# Tuning an antibody Fv against a VOC domain-containing protein

The target is a VOC domain-containing protein: MANPFVHIELQTKDLGKAKEFYSKLFDWQLEDLPMPGGGAPYTMINVGEGTGGGMFTNPEPNVPPQWLAYVGVDDIEASTRKARELGGTVVKDVMEVGEHGWMSVIVDPGGAVFAMWKSKEG

The starting Fv, numbered sequentially along each chain: VH: QVQLQQPGAELVKPGTSMKLSCKASGYTFTDYYMHWVKQRPGQGLEWIGMIYAGNGNTKYNENFKSKATLTVDKSSSTAYMQFSSLTSEDSAVYYCVREYIGMIGYTRYLEYWGQGTTLTVSS VL: DIVLTQSPASLAVSLGQRATISCRASESLIKYNFNMLHWYQQKPGQPPKLLIFRASKLKSGIPVRFSGSGSRTDFTLTINPVEADDVATYYCHQTYSTPQTFGSGTKLEIK

All structures and outcomes here are computed predictions; no binding has been measured.

## The heavy-chain loops and the light-chain edge

The first candidate has glycine in place of heavy-chain Tyr27, which grazes target Glu99, and lysine in place of heavy-chain Tyr106, which rests on target Met44. The predicted effect on binding, judged against the start, is about neutral, so the start remains the incumbent, the design to beat. Lys106 hydrogen-bonds to target His7 and the Val6 and Thr51 backbones, but heavy-chain Ile104 leaves target Tyr70 and Trp117, perhaps cancelling the gain.

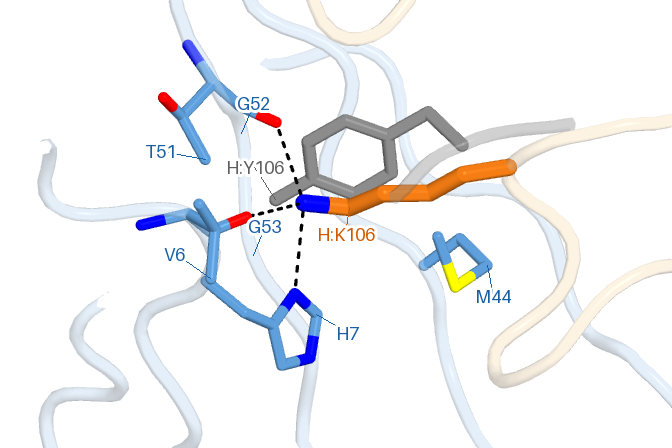
Lysine (orange) in place of heavy-chain Tyr106 (gray), with target Val6, His7, Met44 and Thr51 (blue). These views use one predicted model apiece and draw its polar contacts as dashes; the discussion ignores those that don't recur across predictions.

Next come tyrosine in place of heavy-chain Met103, which lies against target Tyr42 and Met44, and isoleucine in place of heavy-chain Tyr109, which brushes target Glu121. According to the prediction, the Fv holds the target about as well, and the incumbent stays. Tyr103 meets target Ser119 instead, apparently trading one patch for another.

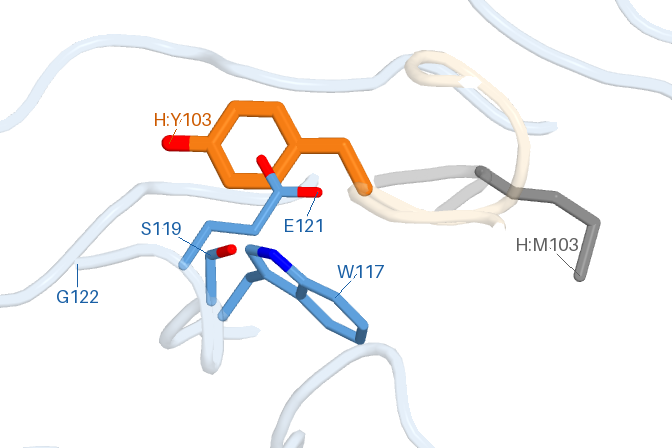
Tyrosine in place of heavy-chain Met103, with target Trp117, Ser119 and Glu121, the old binder overlaid on the new pose.

Another candidate puts asparagine in place of light-chain Ile30, which touches target Gly48 and Glu49, and histidine in place of light-chain Asn33, which hydrogen-bonds to the target backbone at Gly48 and Gly50. Predicted binding declines sharply. No reliable pose emerges, so a spoiled fit against this glycine-rich loop is only a guess.

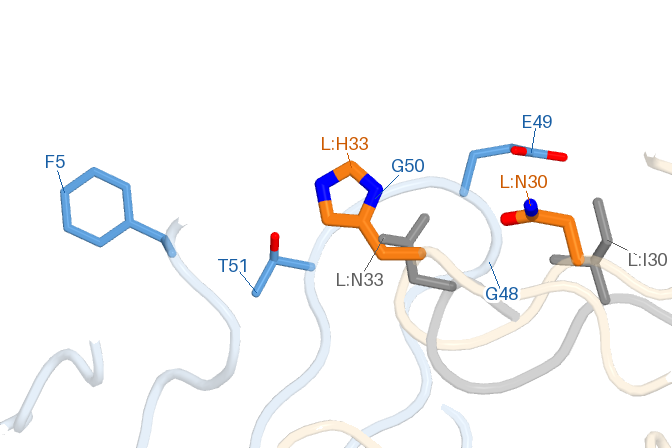
Asparagine and histidine in place of light-chain Ile30 and Asn33, with target Gly48, Glu49 and Gly50.

Phenylalanine now goes in place of heavy-chain Met103, the neighbour of target Tyr42 and Met44, again with isoleucine in place of heavy-chain Tyr109 near target Glu121. The modelled effect is roughly neutral, and neither is kept. Phe103 joins target His7, Tyr42, His100 and Trp117. That aromatic company may be offset by losing Met44 and by heavy-chain Ile101 leaving target Leu33.

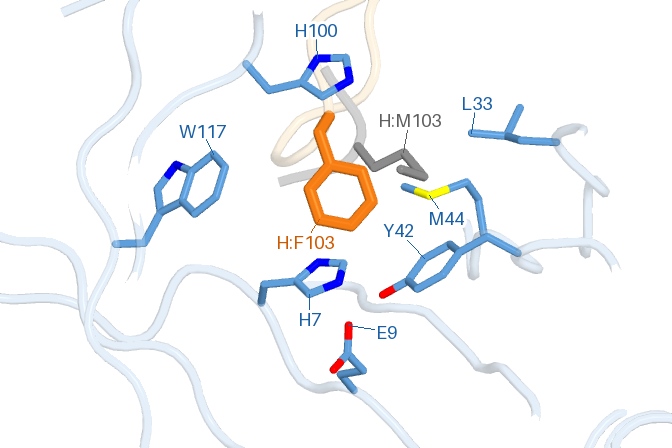
Phenylalanine in place of heavy-chain Met103, with target His7, Tyr42, His100 and Trp117.

The same change at heavy-chain Tyr109 is then paired with leucine in place of heavy-chain Tyr100, which leans on and hydrogen-bonds to target Glu121. The Fv is predicted to be worse at holding the target. Neither new residue makes a lasting contact, and neighbours lose their packing against target Leu33, Met44 and Tyr70. Leucine, which cannot replace tyrosine's hydroxyl, is the likelier cause, since Ile109 also appears in neutral candidates.

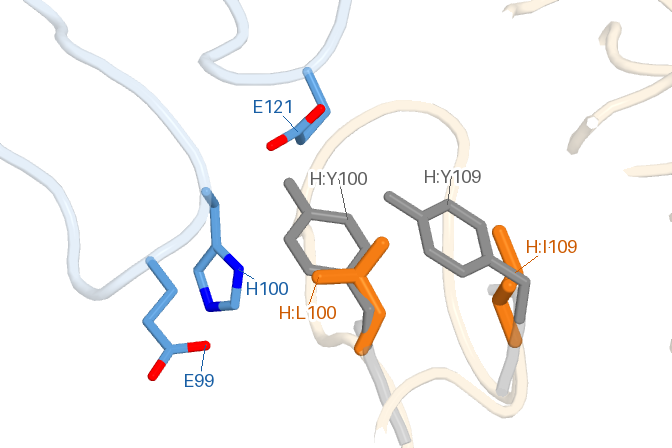
Leucine and isoleucine in place of heavy-chain Tyr100 and Tyr109, with target Glu99, His100 and Glu121.

When leucine is introduced in place of heavy-chain Tyr52, which sits against target Pro34, and glutamate in place of heavy-chain Tyr106, on target Met44, computed binding declines steeply. The pose is too uncertain to interpret. Removing a ring from proline and bringing a negative charge beside methionine could both be costly.

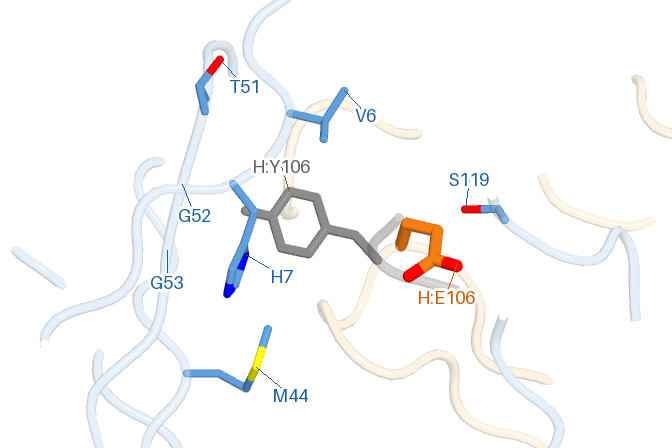
Glutamate in place of heavy-chain Tyr106, with target Val6, His7, Met44 and Thr51.

## The periphery and the patch around target Met44

The next candidate has aspartate in place of heavy-chain Asn57, which has no regular target partner, and serine in place of light-chain Phe53, a framework residue against target Glu121. The predicted effect is an improvement, and this becomes the incumbent. Asp57 finds no partner either, and Ser53 only skims Glu121, so the contacts explain little. A small polar group may suit that carboxylate better than a greasy ring.

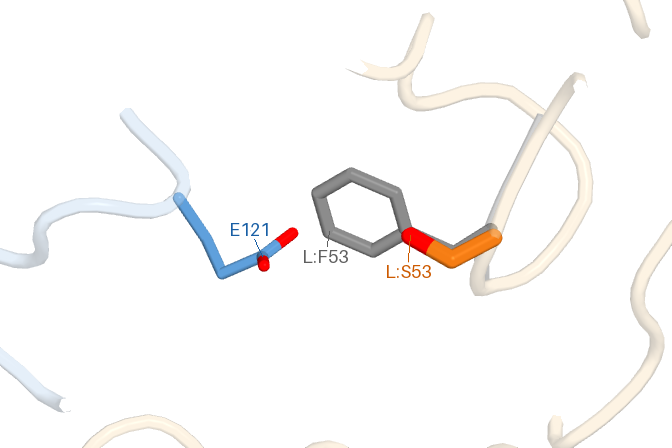
Serine in place of light-chain Phe53, with target Glu121.

Tyrosine returns in place of heavy-chain Met103, which now touches target Leu33, Tyr42 and Met44, alongside isoleucine in place of light-chain Pro99, which has no stable contact. According to the prediction, the pair makes the Fv better at holding the target, and both carry forward. Tyr103 keeps methionine's packing and adds a hydrogen bond to the target Pro34 backbone, although heavy-chain Arg108 loses its salt bridge to target Glu31. This seating differs from tyrosine's earlier, neutral one and may explain the gain. Ile99 stays off the target but could act indirectly.

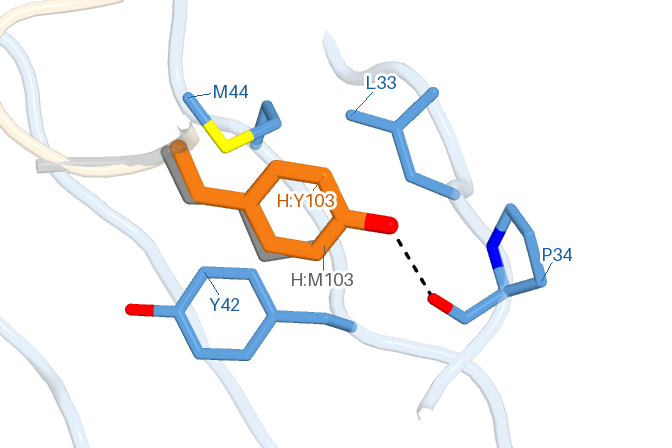
Tyrosine in place of heavy-chain Met103, with target Leu33, Pro34, Tyr42 and Met44.

Then serine goes in place of heavy-chain Gly102, which just reaches target His100, and phenylalanine in place of heavy-chain Tyr106, on target Met44. Modelled binding improves, and both join the incumbent. Ser102 settles against His100 and Phe106 retains Met44, while heavy-chain Tyr100 loses a hydrogen bond to the target Glu99 backbone. Serine may fill a small gap, and packing against methionine needs no hydroxyl, but their contributions cannot be separated.

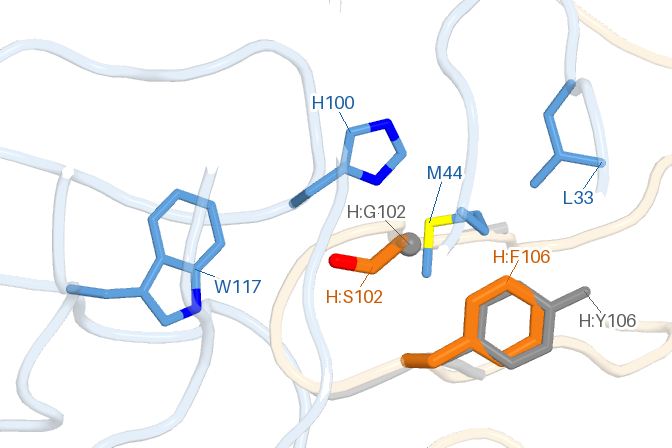
Serine and phenylalanine in place of heavy-chain Gly102 and Tyr106, with target Met44 and His100.

## The acidic rim and the heavy-chain CDR3 tip

One candidate puts glutamate in place of light-chain Lys31, salt-bridged to target Glu31, and histidine in place of light-chain Lys57, which grazes target Gly122. The expected effect on binding is a large reduction. His57 has no lasting contact, and the new glutamate sits close to target Glu31. Turning attraction into repulsion probably outweighs a new salt bridge from light-chain Arg54 to target Glu121.

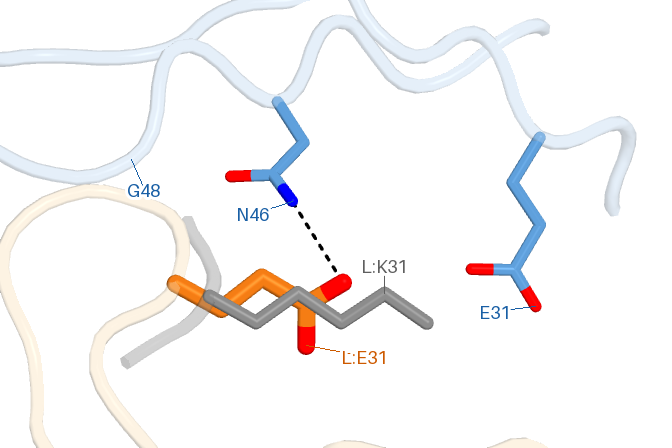
Glutamate in place of light-chain Lys31, with target Glu31, Asn46 and Gly48.

Next are proline in place of heavy-chain Tyr103, on the target's Met44 patch, and phenylalanine in place of heavy-chain Ile104, nestled among target His7, Tyr70 and Trp117. The prediction makes the Fv far worse at holding the target. Pro103 shifts to target His100 and Trp117, Phe104 trades Trp117 for Tyr42, and heavy-chain Ile101 and Ser102 lose their hold on His100. Proline's constrained backbone, the added bulk, or both may distort the loop.

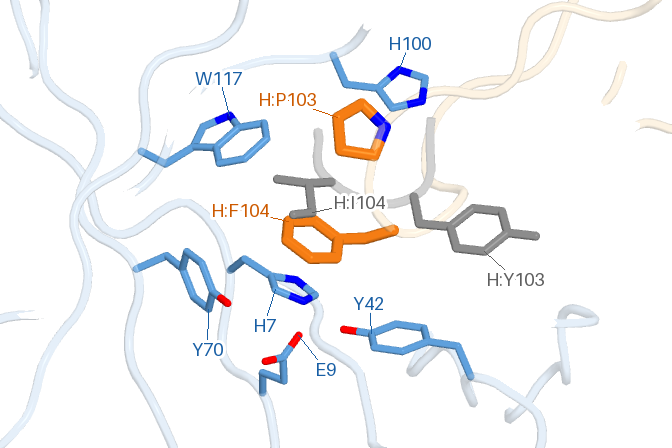
Proline and phenylalanine in place of heavy-chain Tyr103 and Ile104, with target His7, Tyr70 and Trp117, the old binder overlaid on the new pose.

At those same patches, when valine goes in place of heavy-chain Tyr103 and methionine in place of heavy-chain Ile104, predicted binding declines greatly. Met104 keeps isoleucine's partners, while Val103 only skims target His7, Tyr42 and Met44 and lacks the bond to Pro34. Valine looks too short, though methionine's flexibility may also cost something.

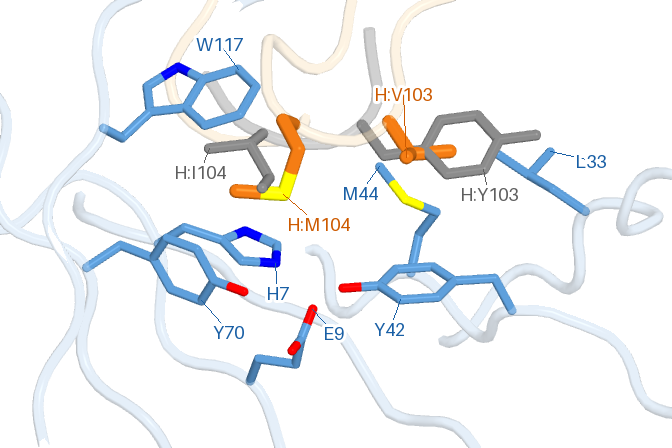
Valine and methionine in place of heavy-chain Tyr103 and Ile104, with target Tyr42, Met44, Tyr70 and Trp117.

Threonine in place of heavy-chain Glu111, which makes no consistent contact, comes with tyrosine in place of light-chain Ile30, against target Gly48 and Glu49. The computed effect is a large reduction in binding. Tyr30 retains only Glu49, and light-chain Asn33 loses its hydrogen bond to the target Gly50 backbone, suggesting that the ring disturbs a close fit.

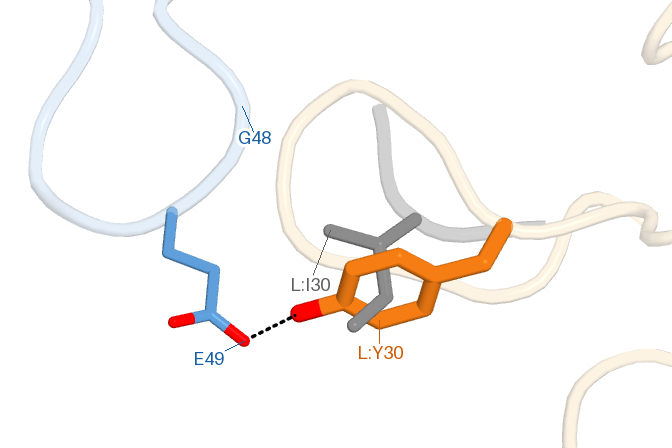
Tyrosine in place of light-chain Ile30, with target Gly48 and Glu49.

Another candidate has asparagine in place of heavy-chain Ile104, amid target His7, Tyr70 and Trp117, and threonine in place of light-chain Ile30, beside target Gly48 and Glu49. It is predicted to hold the target much less well. There is no trustworthy pose, but both changes put polar groups where hydrocarbon sat, which plausibly weakens packing.

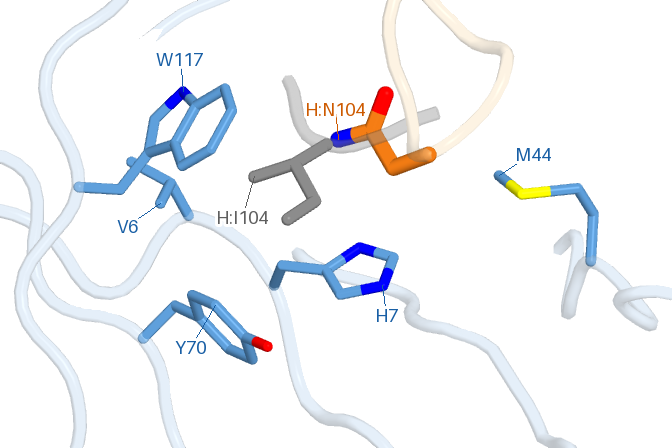
Asparagine in place of heavy-chain Ile104, with target His7, Tyr70 and Trp117, the variant overlaid on the earlier pose.

When lysine goes in place of heavy-chain Tyr100, resting on target Glu121, and leucine in place of heavy-chain Ile101, whose backbone hydrogen-bonds to target His100, modelled binding holds about steady. The incumbent stays. Lys100 forms a salt bridge with Glu121 and bonds to the target Glu99 backbone. Possibly offsetting this, Leu101 makes only glancing contact, and heavy-chain Glu111 lies near the like-charged Glu99.

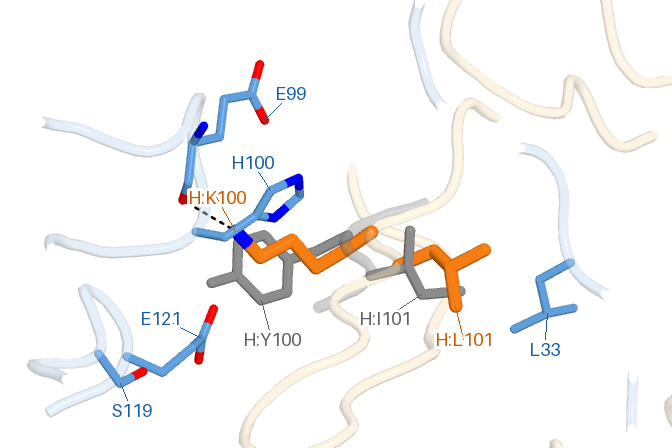
Lysine and leucine in place of heavy-chain Tyr100 and Ile101, with target Glu99, His100 and Glu121.

Phenylalanine in place of heavy-chain Ile104, among target His7, Tyr70 and Trp117, is paired with tyrosine in place of heavy-chain Phe106, on target Met44. The predicted effect is a large reduction. Phe104 keeps those partners, and Tyr106 even hydrogen-bonds to His7. However, heavy-chain Tyr103 leaves target Leu33 for other contacts, and heavy-chain Ile101 and Ser102 again lose their hold on target His100. Both Phe104 candidates share that loss, hinting that the ring displaces the loop.

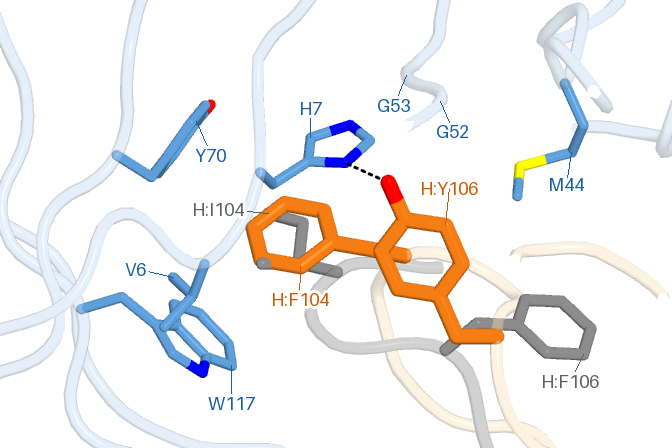
Phenylalanine and tyrosine in place of heavy-chain Ile104 and Phe106, with target His7, Met44, Tyr70 and Trp117.

## The whole interface

The best design carries heavy-chain Asp57, Ser102, Tyr103 and Phe106 with light-chain Ser53 and Ile99. Its interface is confidently modelled, and it is predicted to bind far better than the start.

Its sequence: VH: QVQLQQPGAELVKPGTSMKLSCKASGYTFTDYYMHWVKQRPGQGLEWIGMIYAGNGDTKYNENFKSKATLTVDKSSSTAYMQFSSLTSEDSAVYYCVREYISYIGFTRYLEYWGQGTTLTVSS VL: DIVLTQSPASLAVSLGQRATISCRASESLIKYNFNMLHWYQQKPGQPPKLLISRASKLKSGIPVRFSGSGSRTDFTLTINPVEADDVATYYCHQTYSTIQTFGSGTKLEIK

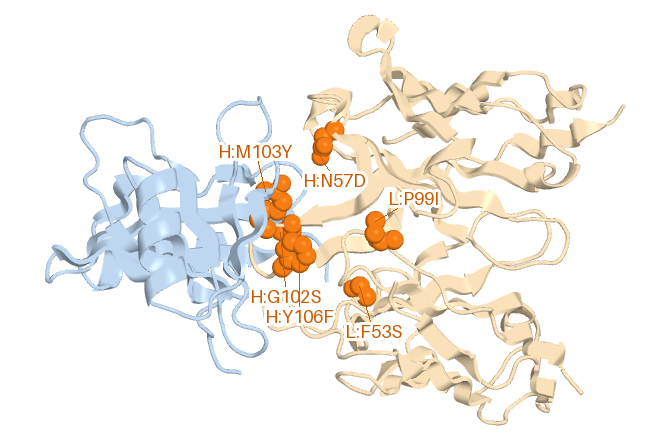
The final complex, with the target pale blue, the binder pale orange and the changed side chains as orange spheres.

The predictions favor a snug heavy-chain CDR3 tip: serine at 102 against target His100, tyrosine at 103 spanning Leu33, Tyr42 and Met44, isoleucine at 104 among His7, Tyr70 and Trp117, and phenylalanine at 106 on Met44. Heavy-chain position 100 appears to need a side chain able to engage target Glu121, such as tyrosine or lysine.

On the light chain, they favor Ile30 and Asn33 along the target's Gly48 to Gly50 loop, a positive charge at 31 facing target Glu31, and perhaps a small polar residue at 53.

They disfavor an acid at light-chain 31 or heavy-chain 106, proline or valine at heavy-chain 103, and bulkier or polar replacements for heavy-chain Ile104 and light-chain Ile30. Because the changes come in pairs, each single-position preference remains an inference.